User: The target is N-acetylmannosamine kinase from Eubacteriales, possibly just one domain of it.

Target sequence: METVNLFGAQRGRAAQAAAWAMEKERFSTQEMANALAVSTPTAITLLRRLEGHGLVQPCGEFSSTGGRKPRAWSACPGARYVVGADITLRHVSLVAVDLSGQVTRTQTRTLAFTRTPAYFRALAAFISELCAELPRQSVLGVGLSIPGIISNGQDLVLRSHALSIQGLRADEFEQYLGLPCRMINDANAGCLAEAWADVSLRDAVYLSLSNSVGSAVLIGRRLYLGHNLRSGEVGHTTLVPGGRPCYCGKSGCVDAYCRAGLLHGHTGGSLKDFFLRLHTGDAALRSVWDAYLDNVAVVVNNLRMMLDCDVILGGYVGRYMDAELAGLRRRAAFRNTFEPDAGYLKACAYKKEAAALGSAIPWIEEYLQTL

Starting minibinder: SAFERFLERLTDRQLAELEDALVRLLLRYMPPPDADGDDGNRPIRERLMRQIDAVDAQRRRRAAAARRRR

This is the structural model for those sequences.
């Protein structure tokens, strides 16, 4: 059982019990006692405490194989929810996430970002629509995935190039949503979602191949944010000295070679159509893709050489990497000094919902700590 | 503008109701994204957002004036 959460905080016994129970369909008191390395009387006390919060309930008995029938318990992940919101320039994606981390509802709508009351009221109405059938007062808060640099307190957008803003505060959302809000960078959110799904993931880079290139760095199952909150700015590292101009004022940045627009620009802004045509044999798009993969192979090999960890391919392009991973692995393996393969490369487990789901995780962990 | 002058004649309750109605109407023009992203309703969405912002501005002006009289 993991006793330290994704933010480095030591879980108390009730938090450990709740987190463990939320991973089970059914369990016995003895199973919880064994998993937590506590006595049976202690596990009974923990179960009664969790039941008092509505987080577990009795659910009959297990079948016996020769002895007395143990009592069965089940978790109640729907006792609380978090709204995750992925804010992009042109769309808002919402998820409702229960305490087990399961996405129980998802909706996406076209809404161009503006820092105006109309935007915030539309977002509030959209969230209210998502939450209409959830139990009253079950929503802990709203996680906001935002492209850009987010303060350590999760309450301030220091700068967002994608949204053309700086100084955006969480309370600007809260006054319209009527719910507490916390903000997180979109690549960091995607990384948290991957680490939540895979307890064995300890050290990794989540490479977000979206309309801009970003990354998140996970070390010891915790995000590394950097001294100035700029860890993972891989998009502004130099791929080709003297190469293509970058919007940041420099030339040759990874972003200028690996942003998703270089692909979907060939298909009218549709990445789905790009991959559909690619996989049905379009030779021109295959040539575009091969050149793109050659550039990504340099980037992921550099990350492997620098950090010696797994690299997870996420973001808009990462959603399509399950079918293309072998080709990227061959290119990366050719460049690798130490290893004959690129087994460290992985396709993301969460696709469209990754950033929204990841924005909810801080809320779940904080709630567990209150137990 | 004529719209802004119209808003000056409404009560506080009427302004709140109008803003809520405009938001509900805007939601009807916020479709799920498609492959192309343009559904032909961008001008309508932009107009509704400007109208909502104008109602909000009027409500803020009235709230400020009320605080000064107290």
């Amino acid at each position: 059982m993991e006793t330290v959460n994704l933010f480095g905080a030591q879980r108390g016994r009730a938090a450990q019990a709740a987190a463990w129970a939320m991973e089970k369909e059914r369990f016995s008191t003895q199973e919880m006692a064994n998993a937590l390395a506590v006595s049976t009387p202690t596990a009974i006390t923990l179960l009664r405490r969790l039941e008092g919060h509505g987080l577990v309930q009795p659910c009959g008995e297990f079948s016996s194989t020769g002895g007395r029938k143990p009592r069965a318990w089940s978790a109640c992940p729907g006792a609380r929810y978090v709204v995750g919101a992925d804010i992009t320039l042109r769309h808002v994606s919402l998820v409702a996430v229960d305490l087990s981390g399961q996405v129980t509802r998802t909706q996406t709508r076209t809404l161009a970002f503006t820092r105006t009351p109309a935007y915030f009221r539309a977002l509030a109405a959209f969230i209210s629509e998502l939450c209409a059938e959830l139990p009253r007062q079950s929503v802990l808060g709203v996680g906001l995935s935002i492209p850009g640099i987010i303060s350590n307190g999760q309450d301030l957008v220091l700068r967002s190039h994608a949204l053309s803003i700086q100084g955006l505060r969480a309370d600007e959302f809260e006054q319209y949503l009527g719910l507490p809000c916390r903000m997180i960078n979109d690549a960091n959110a995607g990384c948290l979602a991957e680490a939540w799904a895979d307890v064995s993931l300890r050290d990794a880079v989540y490479l977000s191949l979206s309309n801009s290139v970003g990354s998140a760095v996970l070390i010891g199952r915790r995000l590394y944010l950097g001294h100035n909150l700029r860890s993972g700015e891989v998009g502004h590292t130099t791929l080709v000295p003297g190469g293509r101009p970058c919007y940041c004022g420099k030339s040759g940045c990874v972003d200028a070679y690996c942003r998703a627009g270089l692909l979907h620009g060939h298909t009218g802004g549709s990445l789905k159509d790009f991959f559909l045509r690619l996989h049905t044999g379009d030779a021109a798009l295959r040539s575009v893709w091969d050149a793109y993969l050659d550039n990504v192979a340099v980037v992921v090999n550099n990350l492997r050489m620098m950090l010696d960890c797994d690299v997870i391919l996420g973001g808009y392009v990462g959603r399509y990497m399950d079918a293309e991973l072998a080709g990227l692995r061959r290119r990366a393996a050719f460049r690798n000094t130490f290893e004959p393969d690129a087994g460290y490369l992985k396709a993301c487990a969460y696709k469209k919902e990754a950033a929204a789901l990841g924005s909810a995780i801080p809320w779940i962990e904080e709630y567990l700590q209150t137990l | 503008s004529a719209f802004e002058r119209f808003l000056e004649r409404l009560t506080d309750r009427q302004l709140a109701e109008l803003e809520d109605a405009l938001v509900r109407l805007l939601l009807r023009y916020m479709p799920p994204p498609d492959a192309d992203g343009d559904d032909g309703n961008r001008p309508i969405r932009e107009r509704l957002m400007r109208q909502i912002d104008a109602v909000d501005a009027q409500r803020r002006r009235r709230a400020a004036a009320a605080r000064r009289r107290r």

How does this design sit on the target?

Expert: The structures are predicted, and every outcome is computed from them rather than measured. The binder's second and third helices lie against a target helix running through Ala118, Arg121 and Ala125, with binder Leu27 resting on target Ala125 and Phe126. The binder loop between those helices follows a target strand at Thr108, Arg109 and Thr110.

User: In the binder's loop, Pro31 packs on target Thr110 and hydrogen-bonds to it through the backbone. Does P31A make the predicted association less stable?

Expert: No, it is predicted to become much more stable, and this candidate becomes the parent. Ala31 keeps the hydrogen bonds but not the packing. Binder Met30 gains a backbone bond to Thr110, and Leu27 and Arg45 now touch target Arg109 and Thr110 respectively, though binder Arg60 loses its bond to target Tyr176. Removing the rigid ring probably lets the loop settle against the strand.

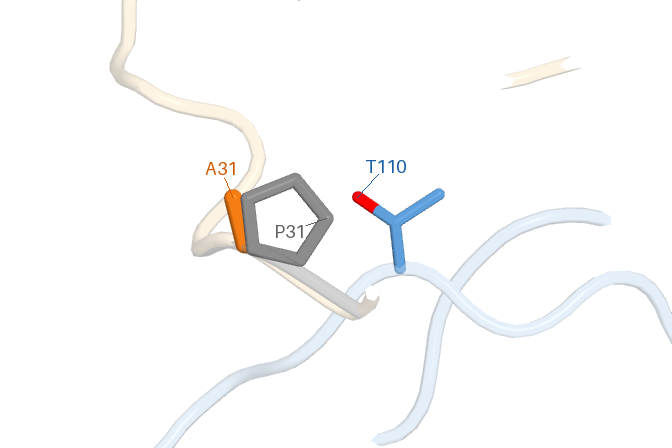
P31A beside target Thr110, with the old side chain gray, the new one orange and target residues blue. These views use one predicted model apiece and draw its polar contacts as dashes; some don't hold up in repeat predictions, and the text doesn't count them.

User: Binder Met30 lies against target Arg109, Thr110 and Leu111. How would you classify the effect of M30R on predicted binding?

Expert: Greatly decreased. The candidate has no reliable placement on the target, so its contacts can't be read. A likely cause is that a charged group replaces a greasy one, close to the positive Arg109.

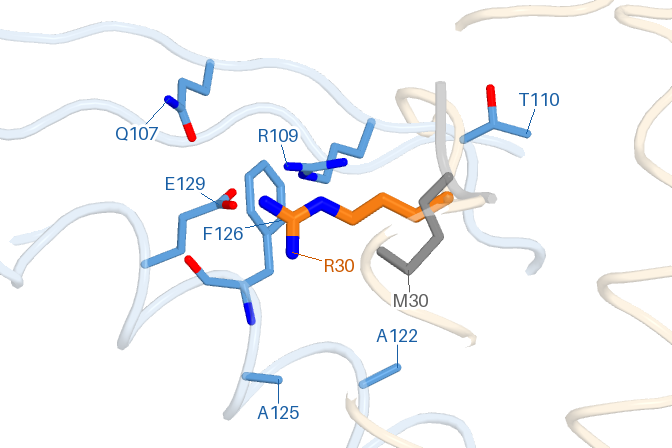
M30R overlaid on the parent's pose, near target Arg109, Thr110 and Phe126.

User: Consider E19Y. Binder Glu19, in the second helix, packs on target Arg121 and forms a salt bridge with it. Does the edit raise, lower or preserve predicted binding?

Expert: It lowers it sharply, and no dependable pose emerges. Tyrosine can't supply the negative charge that pairs with Arg121, and its ring may be hard to accommodate.

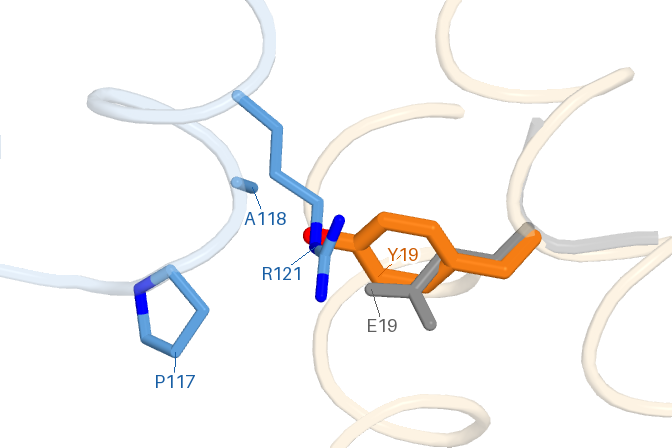
E19Y overlaid on the parent's pose, with target Pro117, Ala118 and Arg121.

User: In the third helix, binder Asp53 hydrogen-bonds to target Thr116 and the backbone of Ala118, and packs on Ala118 too. Would D53P destabilize the modelled complex?

Expert: Yes, severely, leaving the binder's position uncertain. Proline can't make those side-chain hydrogen bonds, and it probably distorts the helix as well.

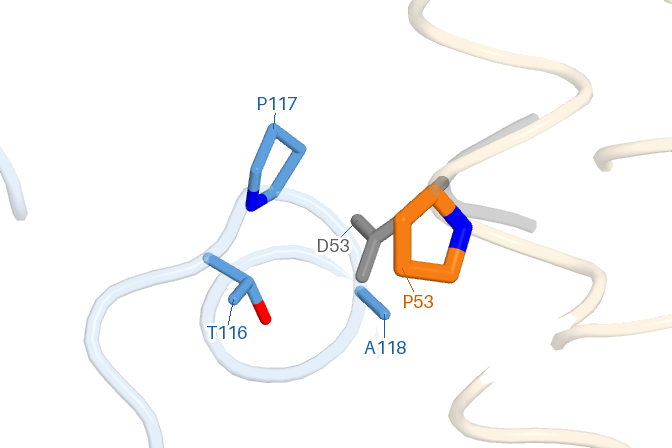
D53P with target Thr116, Pro117 and Ala118.

User: Binder Val23, in the second helix, rests against target Arg121. With V23Y, is predicted binding increased, decreased or unchanged?

Expert: Decreased, by a wide margin. The prediction doesn't settle on a convincing complex. Valine is compact, and there may be no room for a large ring between the helices.

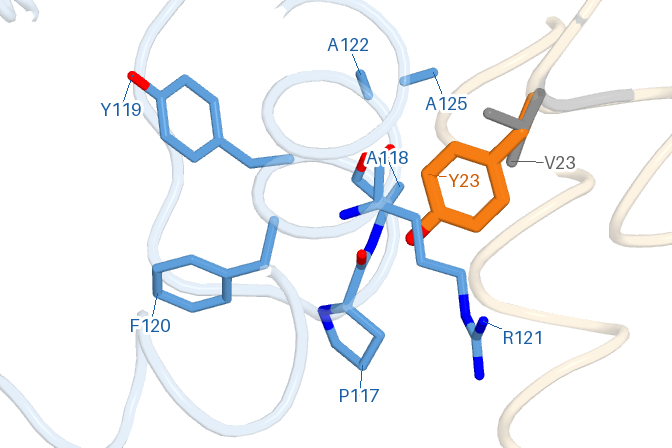
V23Y overlaid on the parent's pose, near target Arg121, Ala122 and Ala125.

User: Back at Glu19, with its packing and salt bridge on target Arg121, what does E19D do to predicted binding?

Expert: It lowers it. Asp19 keeps the salt bridge but loses the packing. Binder Asp20 now pairs with Arg121 while Asp56 no longer does, and Ala35 gains a backbone bond to target Ser270 while Met30 loses its own to Thr110. Together with the tyrosine result, this suggests that the position needs both glutamate's charge and its reach.

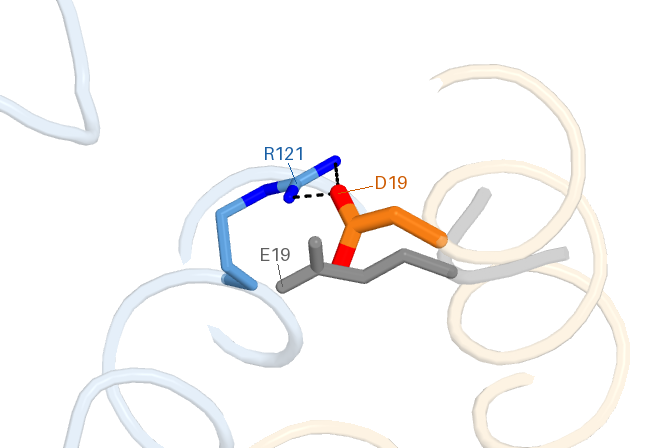
E19D beside target Arg121.

User: Does M30Q, replacing the methionine that lies on target Arg109, Thr110 and Leu111, make the predicted association less stable?

Expert: Yes, far less stable, with no trustworthy pose. Glutamine is neutral and about methionine's size, so charge alone seems not to explain the arginine result. Both edits put a polar tip where a nonpolar one is probably needed.

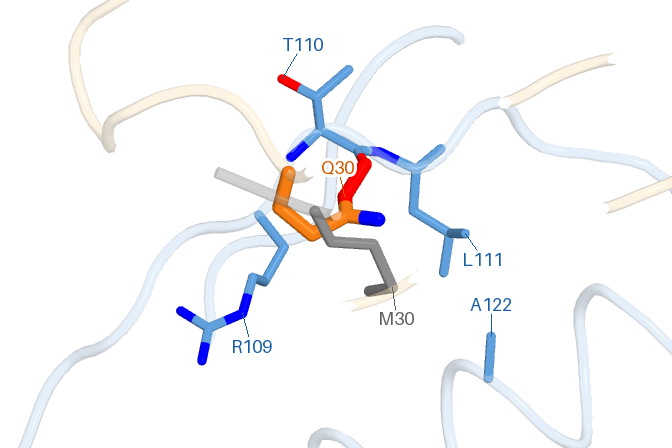
M30Q with target Arg109, Thr110, Leu111 and Ala122.

User: Binder Met49, in the third helix, packs on target Leu111, Ala118 and Tyr119. How would you classify M49F for predicted binding?

Expert: Strongly decreased. Phe49 touches the same residues, and binder Asp53 stops packing on Ala118. That small change hardly explains so large a drop, but a rigid ring may fit this hollow less well than a flexible chain.

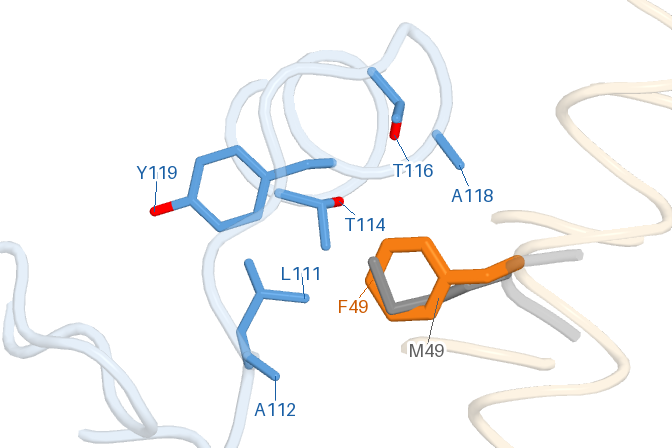
M49F among target Leu111, Ala118 and Tyr119.

User: Consider D53N, at the aspartate that bonds to target Thr116 and the Ala118 backbone. Does it raise, lower or preserve predicted binding?

Expert: It raises it, making this candidate the parent. Asn53 keeps those hydrogen bonds and the packing on Ala118, while binder Met30 loses its backbone bond to Thr110. The contacts don't account for the gain. Perhaps a neutral amide is easier to bury here than a charged carboxylate.

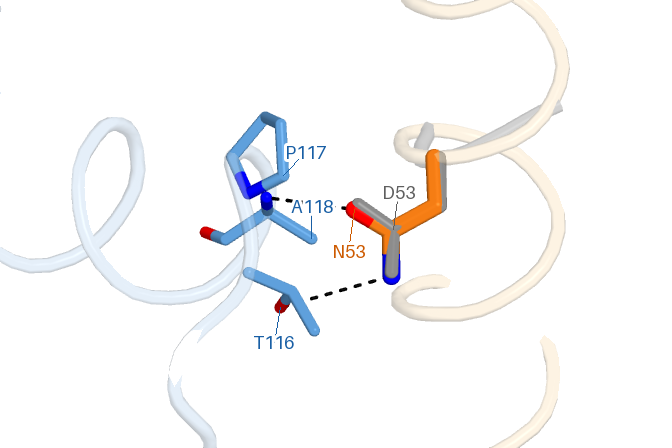
D53N with target Thr116, Pro117 and Ala118.

User: Met49 still sits on target Leu111, Ala118 and Tyr119. Does M49Q make the modelled association less stable?

Expert: Yes, much less. Gln49 touches only Ala118 and the binder shifts, with Met30 losing its backbone bond to target Arg109 and its packing on target Phe126. A polar amide seems a poor match for this largely nonpolar patch.

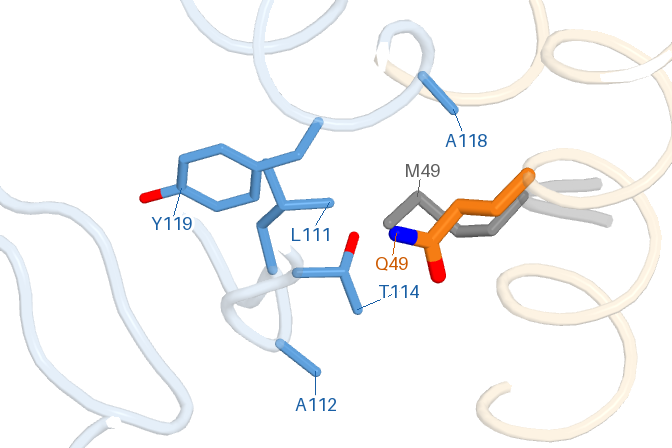
M49Q near target Leu111, Ala118 and Tyr119.

User: For that same methionine and its patch, is predicted binding with M49Y increased, decreased or unchanged?

Expert: Decreased. Tyr49 keeps Leu111 and Ala118, trades Tyr119 for target Thr114, and hydrogen-bonds to the backbone of target Ala112. That bond may explain why the drop is milder than with phenylalanine, although the parents differ. Neither ring seems to fit as methionine does.

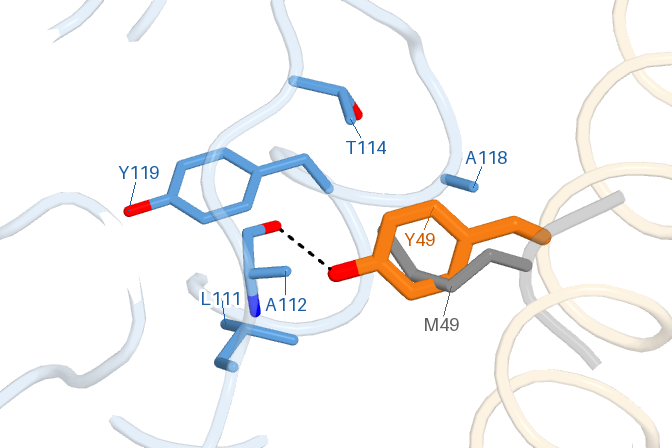
M49Y with target Leu111, Ala112, Thr114, Ala118 and Tyr119.

User: Binder Asn53 hydrogen-bonds to target Thr116 and the Ala118 backbone. What does N53A do to predicted binding?

Expert: It lowers it steeply, and the binder can't be placed with confidence. Alanine suits a helix, so the likely cause is the loss of side-chain hydrogen bonds, which proline also lacks.

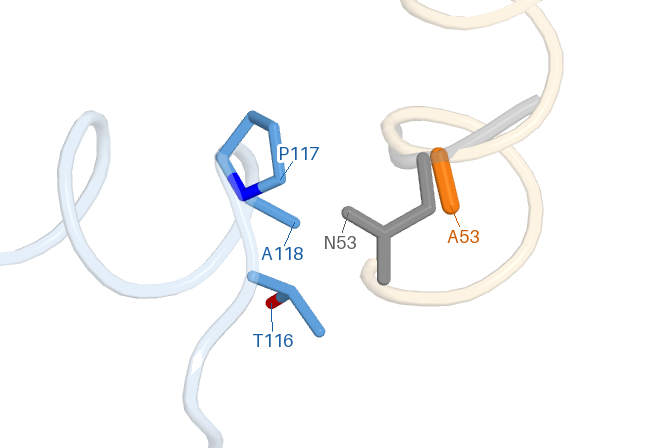
N53A with target Thr116, Pro117 and Ala118.

User: Binder Ala31 bonds through its backbone to target Thr110, while Gly40, also in the loop, has no lasting contact with the target. Does A31G/G40S make the predicted association less stable?

Expert: No, it is predicted to become more stable, and both edits are kept. Gly31 retains the bonds to Thr110, Ser40 makes no consistent contact either, and binder Met30 now packs on target Ala122. The loop may sit more comfortably, but the edits come together, so neither can take the credit.

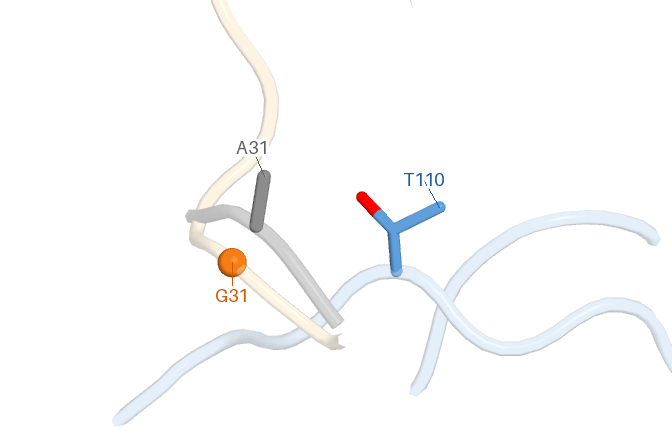
The A31G edit beside target Thr110.

User: Which design is best overall?

Expert: The one carrying P31G/G40S/D53N. It is predicted to bind far better than the start, with a confidently modelled interface.

Final sequence: SAFERFLERLTDRQLAELEDALVRLLLRYMGPPDADGDDSNRPIRERLMRQINAVDAQRRRRAAAARRRR

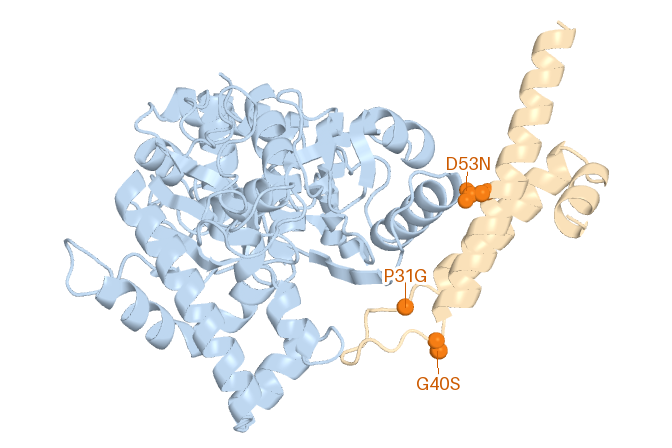
The final complex, with the target pale blue, the binder pale orange and side chains that differ from the start as orange spheres.

User: What does this target want from a binder?

Expert: Along the target's Arg109–Thr110 strand, the predictions favor backbone hydrogen bonds from the binder's loop, with a small residue instead of proline at position 31. They favor methionine at binder positions 30 and 49, packing on either side of target Leu111. Leu27 adds nonpolar contact with target Ala125 and Phe126, though no edit tests it.

At the start of the target helix, they favor a side chain at binder position 53 that hydrogen-bonds to Thr116 and the Ala118 backbone, preferably asparagine. Target Arg121 is best met by glutamate at 19 and a compact valine at 23.

They disfavor polar replacements for either methionine, aromatic rings at 19, 23 or 49, a shorter acid at 19, and alanine or proline at 53.